# Nanobody changes against a Lacticaseibacillus DUF1659 protein

The target is a DUF1659 domain-containing protein from Lacticaseibacillus.

Target sequence: MSRNITSQTIVYTLTDPENEAFKQVRRMNNVDPDAKDEELLAIGQAFAKLYPNAALTSTVLQQQAAIVA

Starting nanobody: QVQLVETGGGLVQAGGSLRLSCAASGSTFNILMMGWFRQAPGKEREFVATIVFAFGNIYYADSVKGRFTISRDNGKNMVYLQMHSLKPEDTAIYYCAAVQVNYDSGYENYLYWGQGTQVTVSS

The target's site combines a helical face from E38 to L50, a strand including R26 to N29, and loop residues such as V31, D32 and Y51. Numbering runs sequentially along each chain and follows no antibody scheme.

All structures and binding effects described here are computed, not measured. Each mutant changes the current lead, the best nanobody so far, and is compared with it.

## M to S at position 34, F to Y at position 55

In the starting nanobody, M34 (CDR1) makes no steady contact, while F55 (CDR2) lies against target M28, V31 and D32. The pair brings a large predicted gain and becomes the current lead. Y55 keeps those partners and adds target I43, while S34 stays out of contact. Fuller packing may help, though neither change is tested alone.

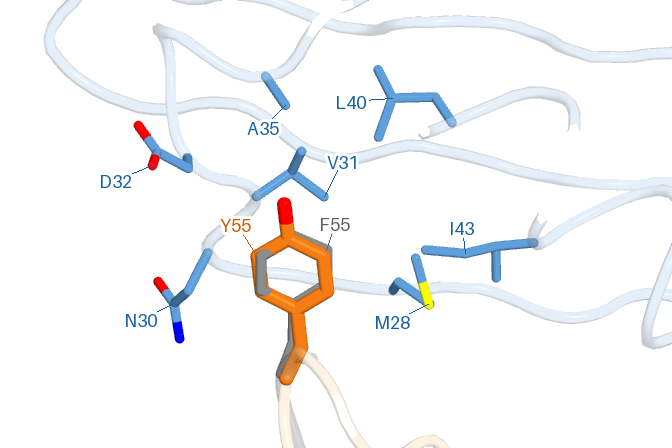
F (gray) to Y (orange) at position 55, with target M28, V31, D32 and I43 in blue. Throughout, dashed lines are the polar contacts of just the one model drawn; a bond that most other predictions lack is treated as absent in the text.

## Y to D at position 59

Y59 in CDR2 touches target R26 and F47 and hydrogen-bonds to the R27 backbone. This mutant is expected to be a weaker binder and is dropped. Aspartate retains only target R26, suggesting that the long aromatic side chain is needed to bridge strand and helix.

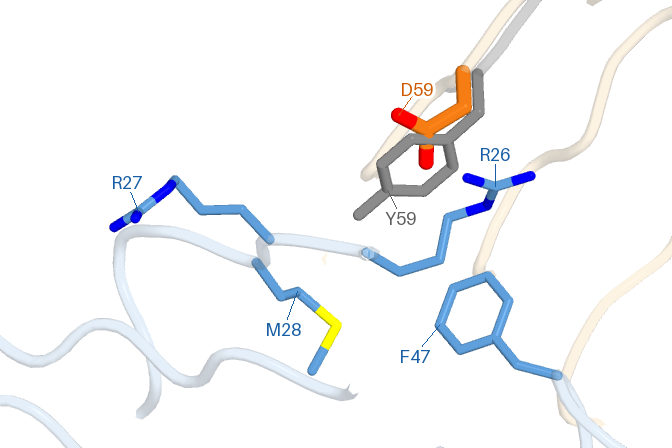
Y to D at position 59, with target R26, R27 and F47.

## Y to E at position 59, L to F at position 111

Binder Y59 spans target R26, R27 and F47, and L111 in CDR3 meets target K49. A large predicted loss follows, leaving the current lead in place. The mutant cannot be placed reliably on the target, so no contacts explain the result.

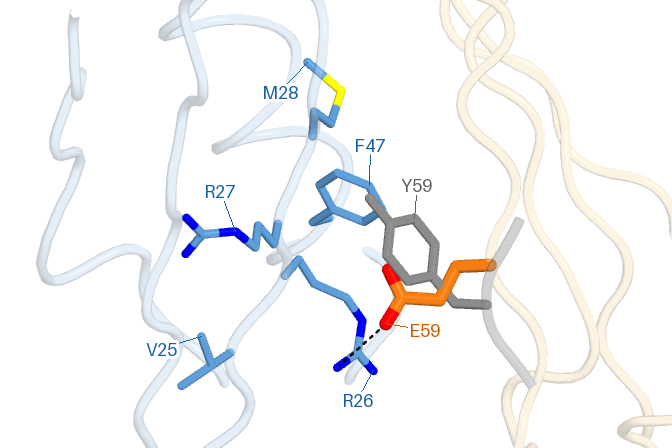
Y to E at position 59, near target R26, R27 and F47.

## V to M at position 99

V99 in CDR3 rests on target A46 and L50. The predicted loss is large, and valine stays. Methionine also reaches target K49, but binder L111 loses K49 and framework F37 loses target Y51. The longer chain probably crowds its neighbors.

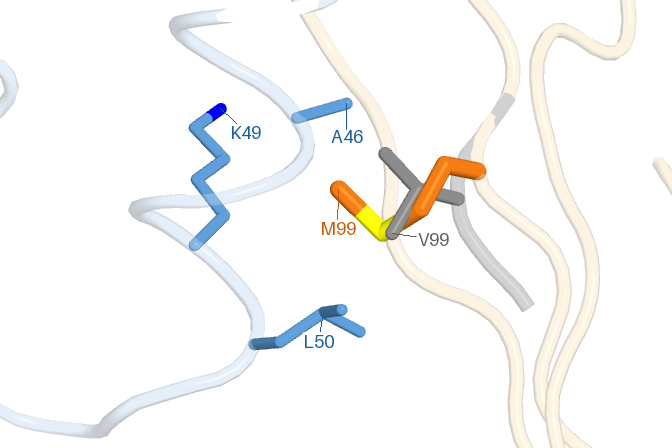
V to M at position 99, facing target A46, K49 and L50.

## N to D at position 57

N57 in CDR2 leans on target M28. Expected to be a stronger binder, this mutant becomes the current lead. Aspartate has a similar shape and adds a negative charge, but it still touches only M28, so the contacts leave the gain unexplained.

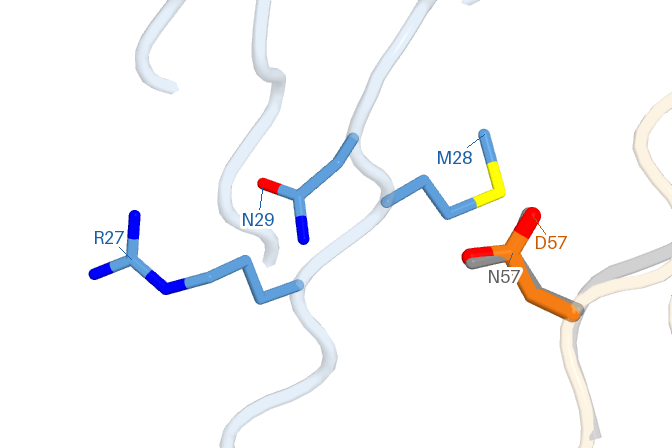
N to D at position 57, beside target R27, M28 and N29.

## Y to D at position 59, N to E at position 109

Binder Y59 contacts target R26, R27 and F47, while N109 (CDR3) touches target A46 and hydrogen-bonds to the A42 backbone. The result is a predicted loss, and neither change is kept. D59 forms a salt bridge with target R26; E109 meets target Q45, A46 and K49, bonding to the A46 backbone. These additions apparently cannot replace the tyrosine's contacts.

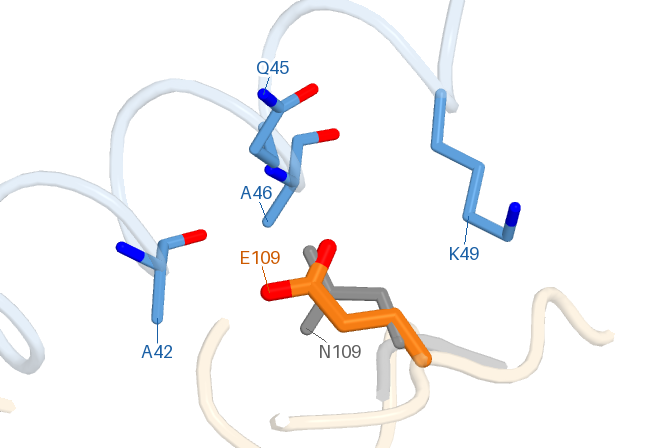
N to E at position 109, with target A42, Q45, A46 and K49.

## L to F at position 32

L32 in CDR1 nestles against target A42, I43 and A46. Phenylalanine gives a large predicted loss and is discarded. No dependable binding arrangement emerges; a rigid ring may be too bulky this close to the helix.

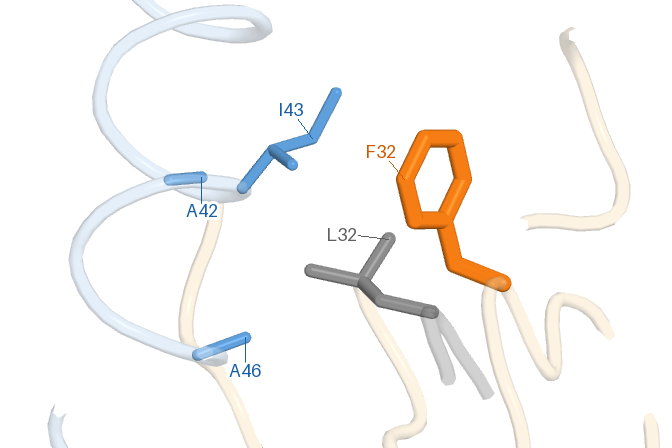
L to F at position 32, facing target A42, I43 and A46.

## Y to L at position 55, D to S at 57, Y to R at 59

Binder Y55 covers target M28, V31, D32 and I43, binder D57 touches M28, and binder Y59 contacts target R26, R27 and F47. The mutant is expected to be a much weaker binder and is set aside. Its placement is uncertain, plausibly because both aromatic rings are gone.

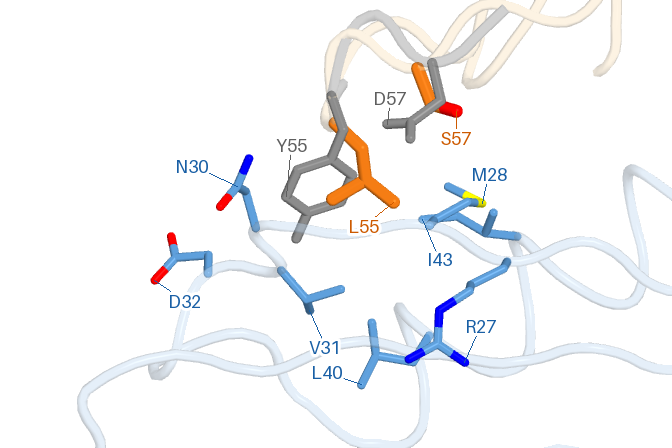
Y to L at position 55 and D to S at 57, with target M28, V31 and D32.

## Y to H at positions 59 and 107

Binder Y59 meets target R26, R27 and F47, while Y107 (CDR3) lies along target E38, E39 and A42. Both tyrosines stay, since the predicted loss is large. H59 keeps only target R26 and H107 only target E38, suggesting that the smaller, more polar rings cover too little surface.

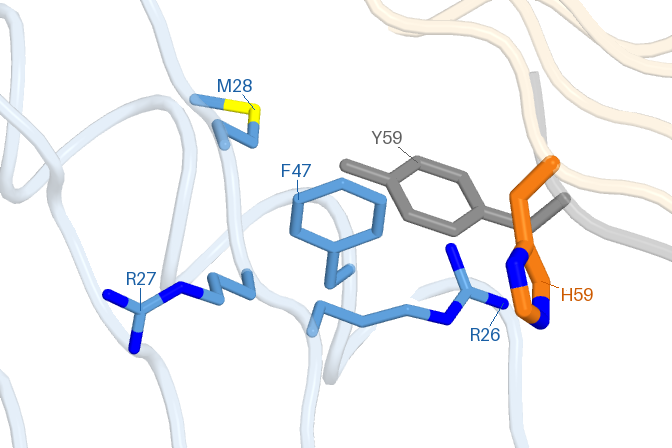
Y to H at position 59, with target R26, R27 and F47.

## T to R at position 50, V to F at position 99

T50 in CDR2 grazes target F47 and L50, and binder V99 now touches target A46, K49 and L50. A large predicted loss rules out the pair. The modelled complex is unreliable; either extra bulk or a charge beside hydrophobic residues could be responsible.

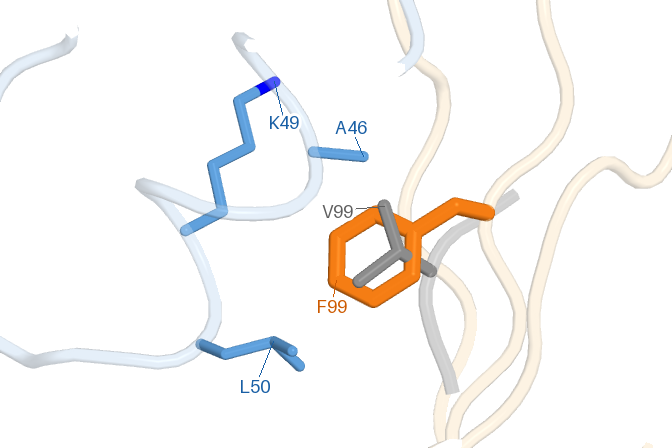
V to F at position 99, near target A46, K49 and L50.

## D to I at position 57, Y to Q at 59, A to M at 97

Binder D57 touches target M28, binder Y59 meets target R26, R27 and F47, and A97 (CDR3) brushes target L50. Much weaker binding is expected, so the current lead stands. No trustworthy contacts emerge, though the result fits the earlier losses on replacing Y59.

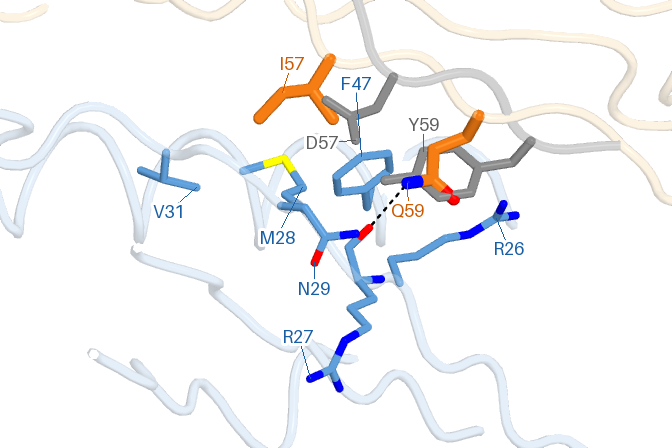
Y to Q at position 59 and D to I at 57, with target R26, M28 and F47.

## M to I at position 33, N to D at position 102

M33 in CDR1 sits on target A46, F47 and L50; N102 in CDR3 has no steady partner. This is a predicted gain, and both changes carry forward. I33 touches target A46 and F47, D102 stays free, and the nanobody's own F47 picks up target R26. Branched isoleucine may fit the helix better, but its effect is not separated from the added charge.

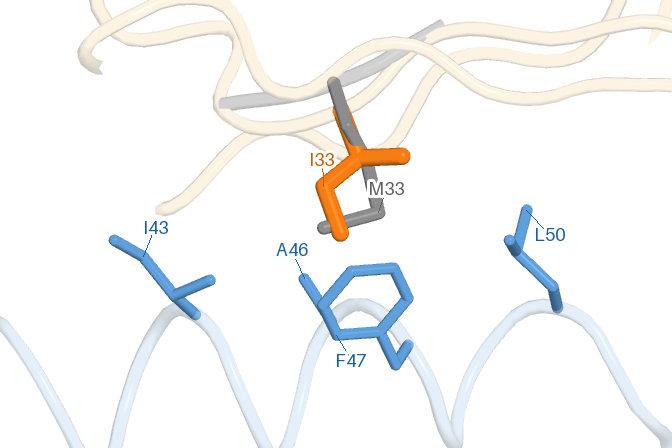
M to I at position 33, facing target A46, F47 and L50.

## I to T at position 58, E to A at 108, N to L at 109

Binder I58 and E108 lack steady contacts, while binder N109 now touches target A46 and K49. The mutant is expected to be a stronger binder and takes over as the current lead. L109 meets target Q45 and K49, binder V52 gains target I43, and T58 and A108 remain unengaged. Leucine may suit the nonpolar stems of glutamine and lysine, although any of the three changes could contribute.

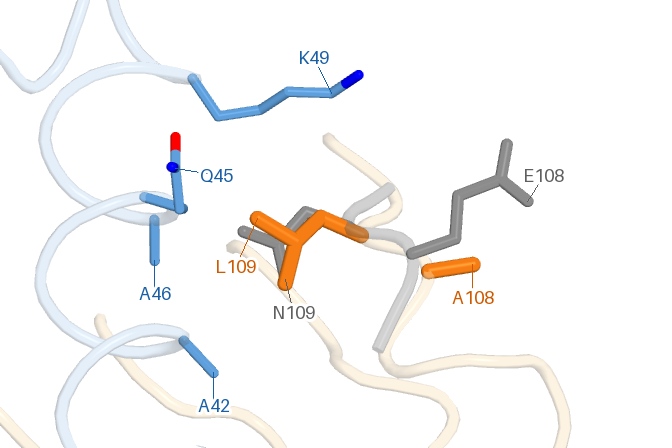
N to L at position 109 and E to A at 108, with target Q45, A46 and K49.

## Y to R at position 103, D to A at 104, Y to S at 110

Of these CDR3 residues, only Y103 reaches the target, skimming its E39. Predicted binding is essentially unchanged, and the changes are not kept. Target E39 gains a salt bridge with R103 and a hydrogen bond with binder Y107. The cost of shedding water, or the other changes, may offset these bonds.

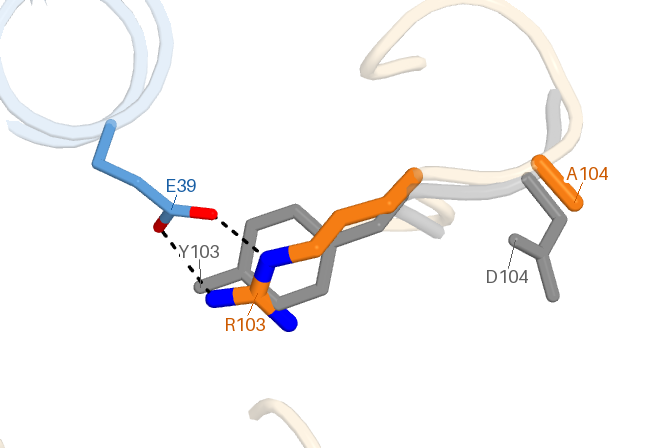
Y to R at position 103 and D to A at 104, with target E39.

## V to W at position 99

Binder V99 sits against target A46, K49 and L50. Tryptophan produces a large predicted loss and is rejected. No convincing complex forms in the prediction, and together with methionine and phenylalanine this suggests little spare room.

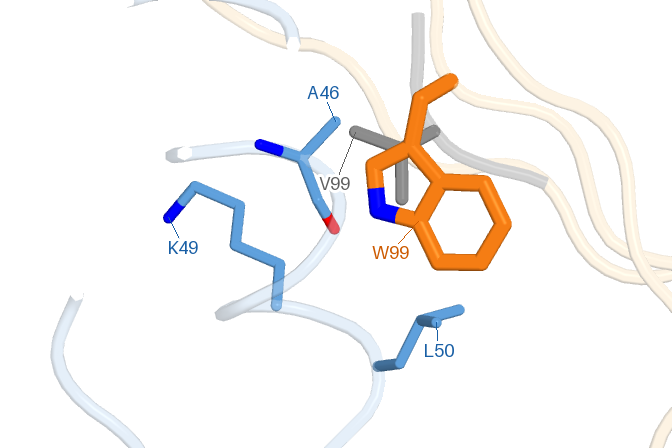
V to W at position 99, facing target A46, K49 and L50.

## Y to S at position 55, Y to D at position 103

Binder Y55 covers target M28, V31, D32 and I43, now hydrogen-bonding to the D32 backbone; binder Y103 grazes target E39. The pair is dropped after a large predicted loss. S55 hardly reaches M28, D103 has no steady partner, and binder V52 loses target I43. Serine probably leaves the ring's space unfilled.

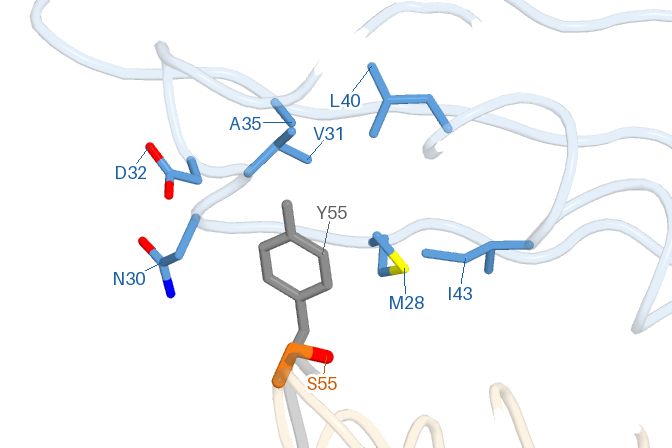
Y to S at position 55, with target M28, V31, D32 and I43.

## L to M at position 32, Y to L at 55, Y to F at 107

Binder L32 touches target A42, I43 and A46, binder Y55 covers target M28, V31, D32 and I43, and binder Y107 meets target E38 and E39. Expected to be a much weaker binder, the mutant goes no further. M32 loses target A46 and L55 holds only target M28, while F107 adds target A42. Reduced packing at position 55 is a likely contributor, though not isolated.

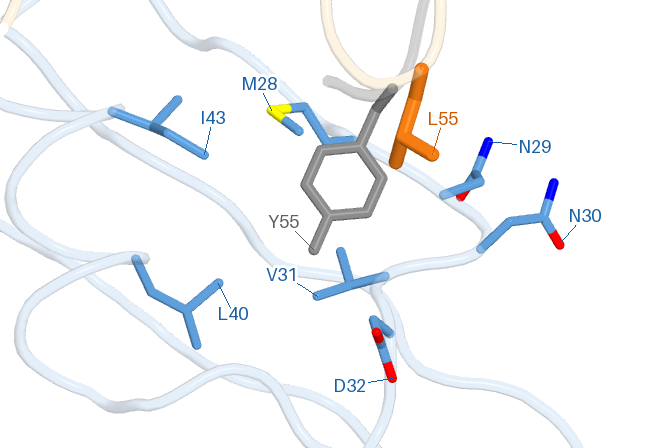
Y to L at position 55, near target M28, V31, D32 and I43.

## F to R at position 53, S to R at position 105

Neither F53 (CDR2) nor S105 (CDR3) steadily contacts the target. Predicted binding stays about level, and the current lead is retained. Neither arginine finds a partner, which probably explains the tolerance, although binder I33 loses a contact with target L50.

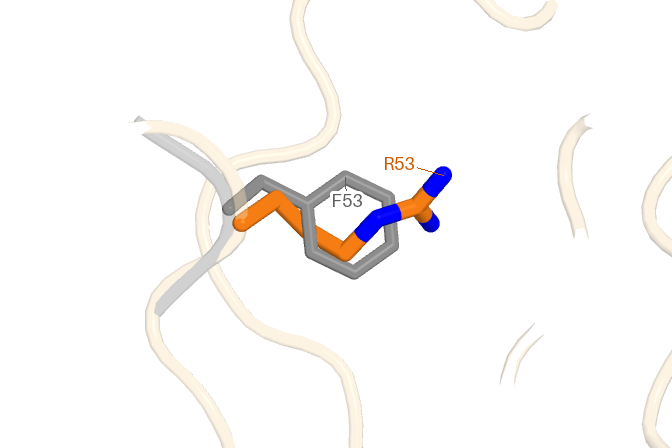
F to R at position 53, with no target residue close enough to draw.

## The final design and what the target wants

The best design is expected to be a much stronger binder than the starting nanobody. It carries the new residues I33, S34, Y55, D57, T58, D102, A108 and L109.

Final sequence: QVQLVETGGGLVQAGGSLRLSCAASGSTFNILISGWFRQAPGKEREFVATIVFAYGDTYYADSVKGRFTISRDNGKNMVYLQMHSLKPEDTAIYYCAAVQVDYDSGYALYLYWGQGTQVTVSS

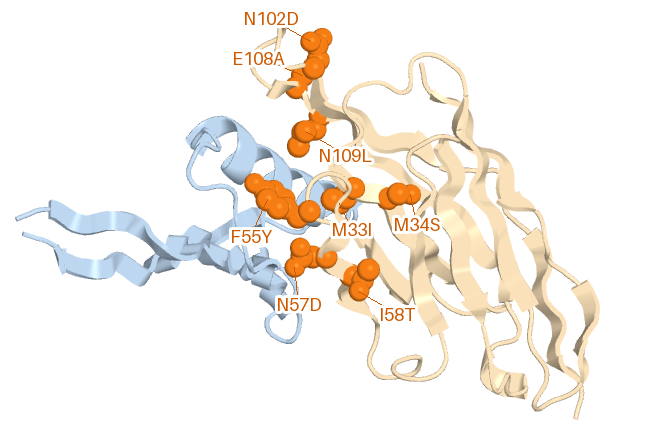
The final complex, with the target pale blue, the nanobody pale orange and changed side chains as orange spheres.

Along the target's strand and adjoining loop, the predictions favor two binder tyrosines that combine broad packing with backbone hydrogen bonds. Y55 covers target M28, V31, D32 and I43, and Y59 links target R26 and R27 to F47. Between them, aspartate is preferred to asparagine at position 57, while binder V52 adds hydrophobic contact with target M28, I43 and F47.

Against the helix, they favor modest aliphatic side chains: binder L32, I33, V99, L109 and L111. Binder Y107 covers the helix's acidic end, and framework F37 and F47 meet target Y51.

The predictions argue against enlarging binder position 99, placing a bulky ring at 32, or trading the tyrosines at 55 and 59 for smaller or charged residues. New salt bridges bring no net predicted gain in the mutants that form them, so close packing appears to be the priority.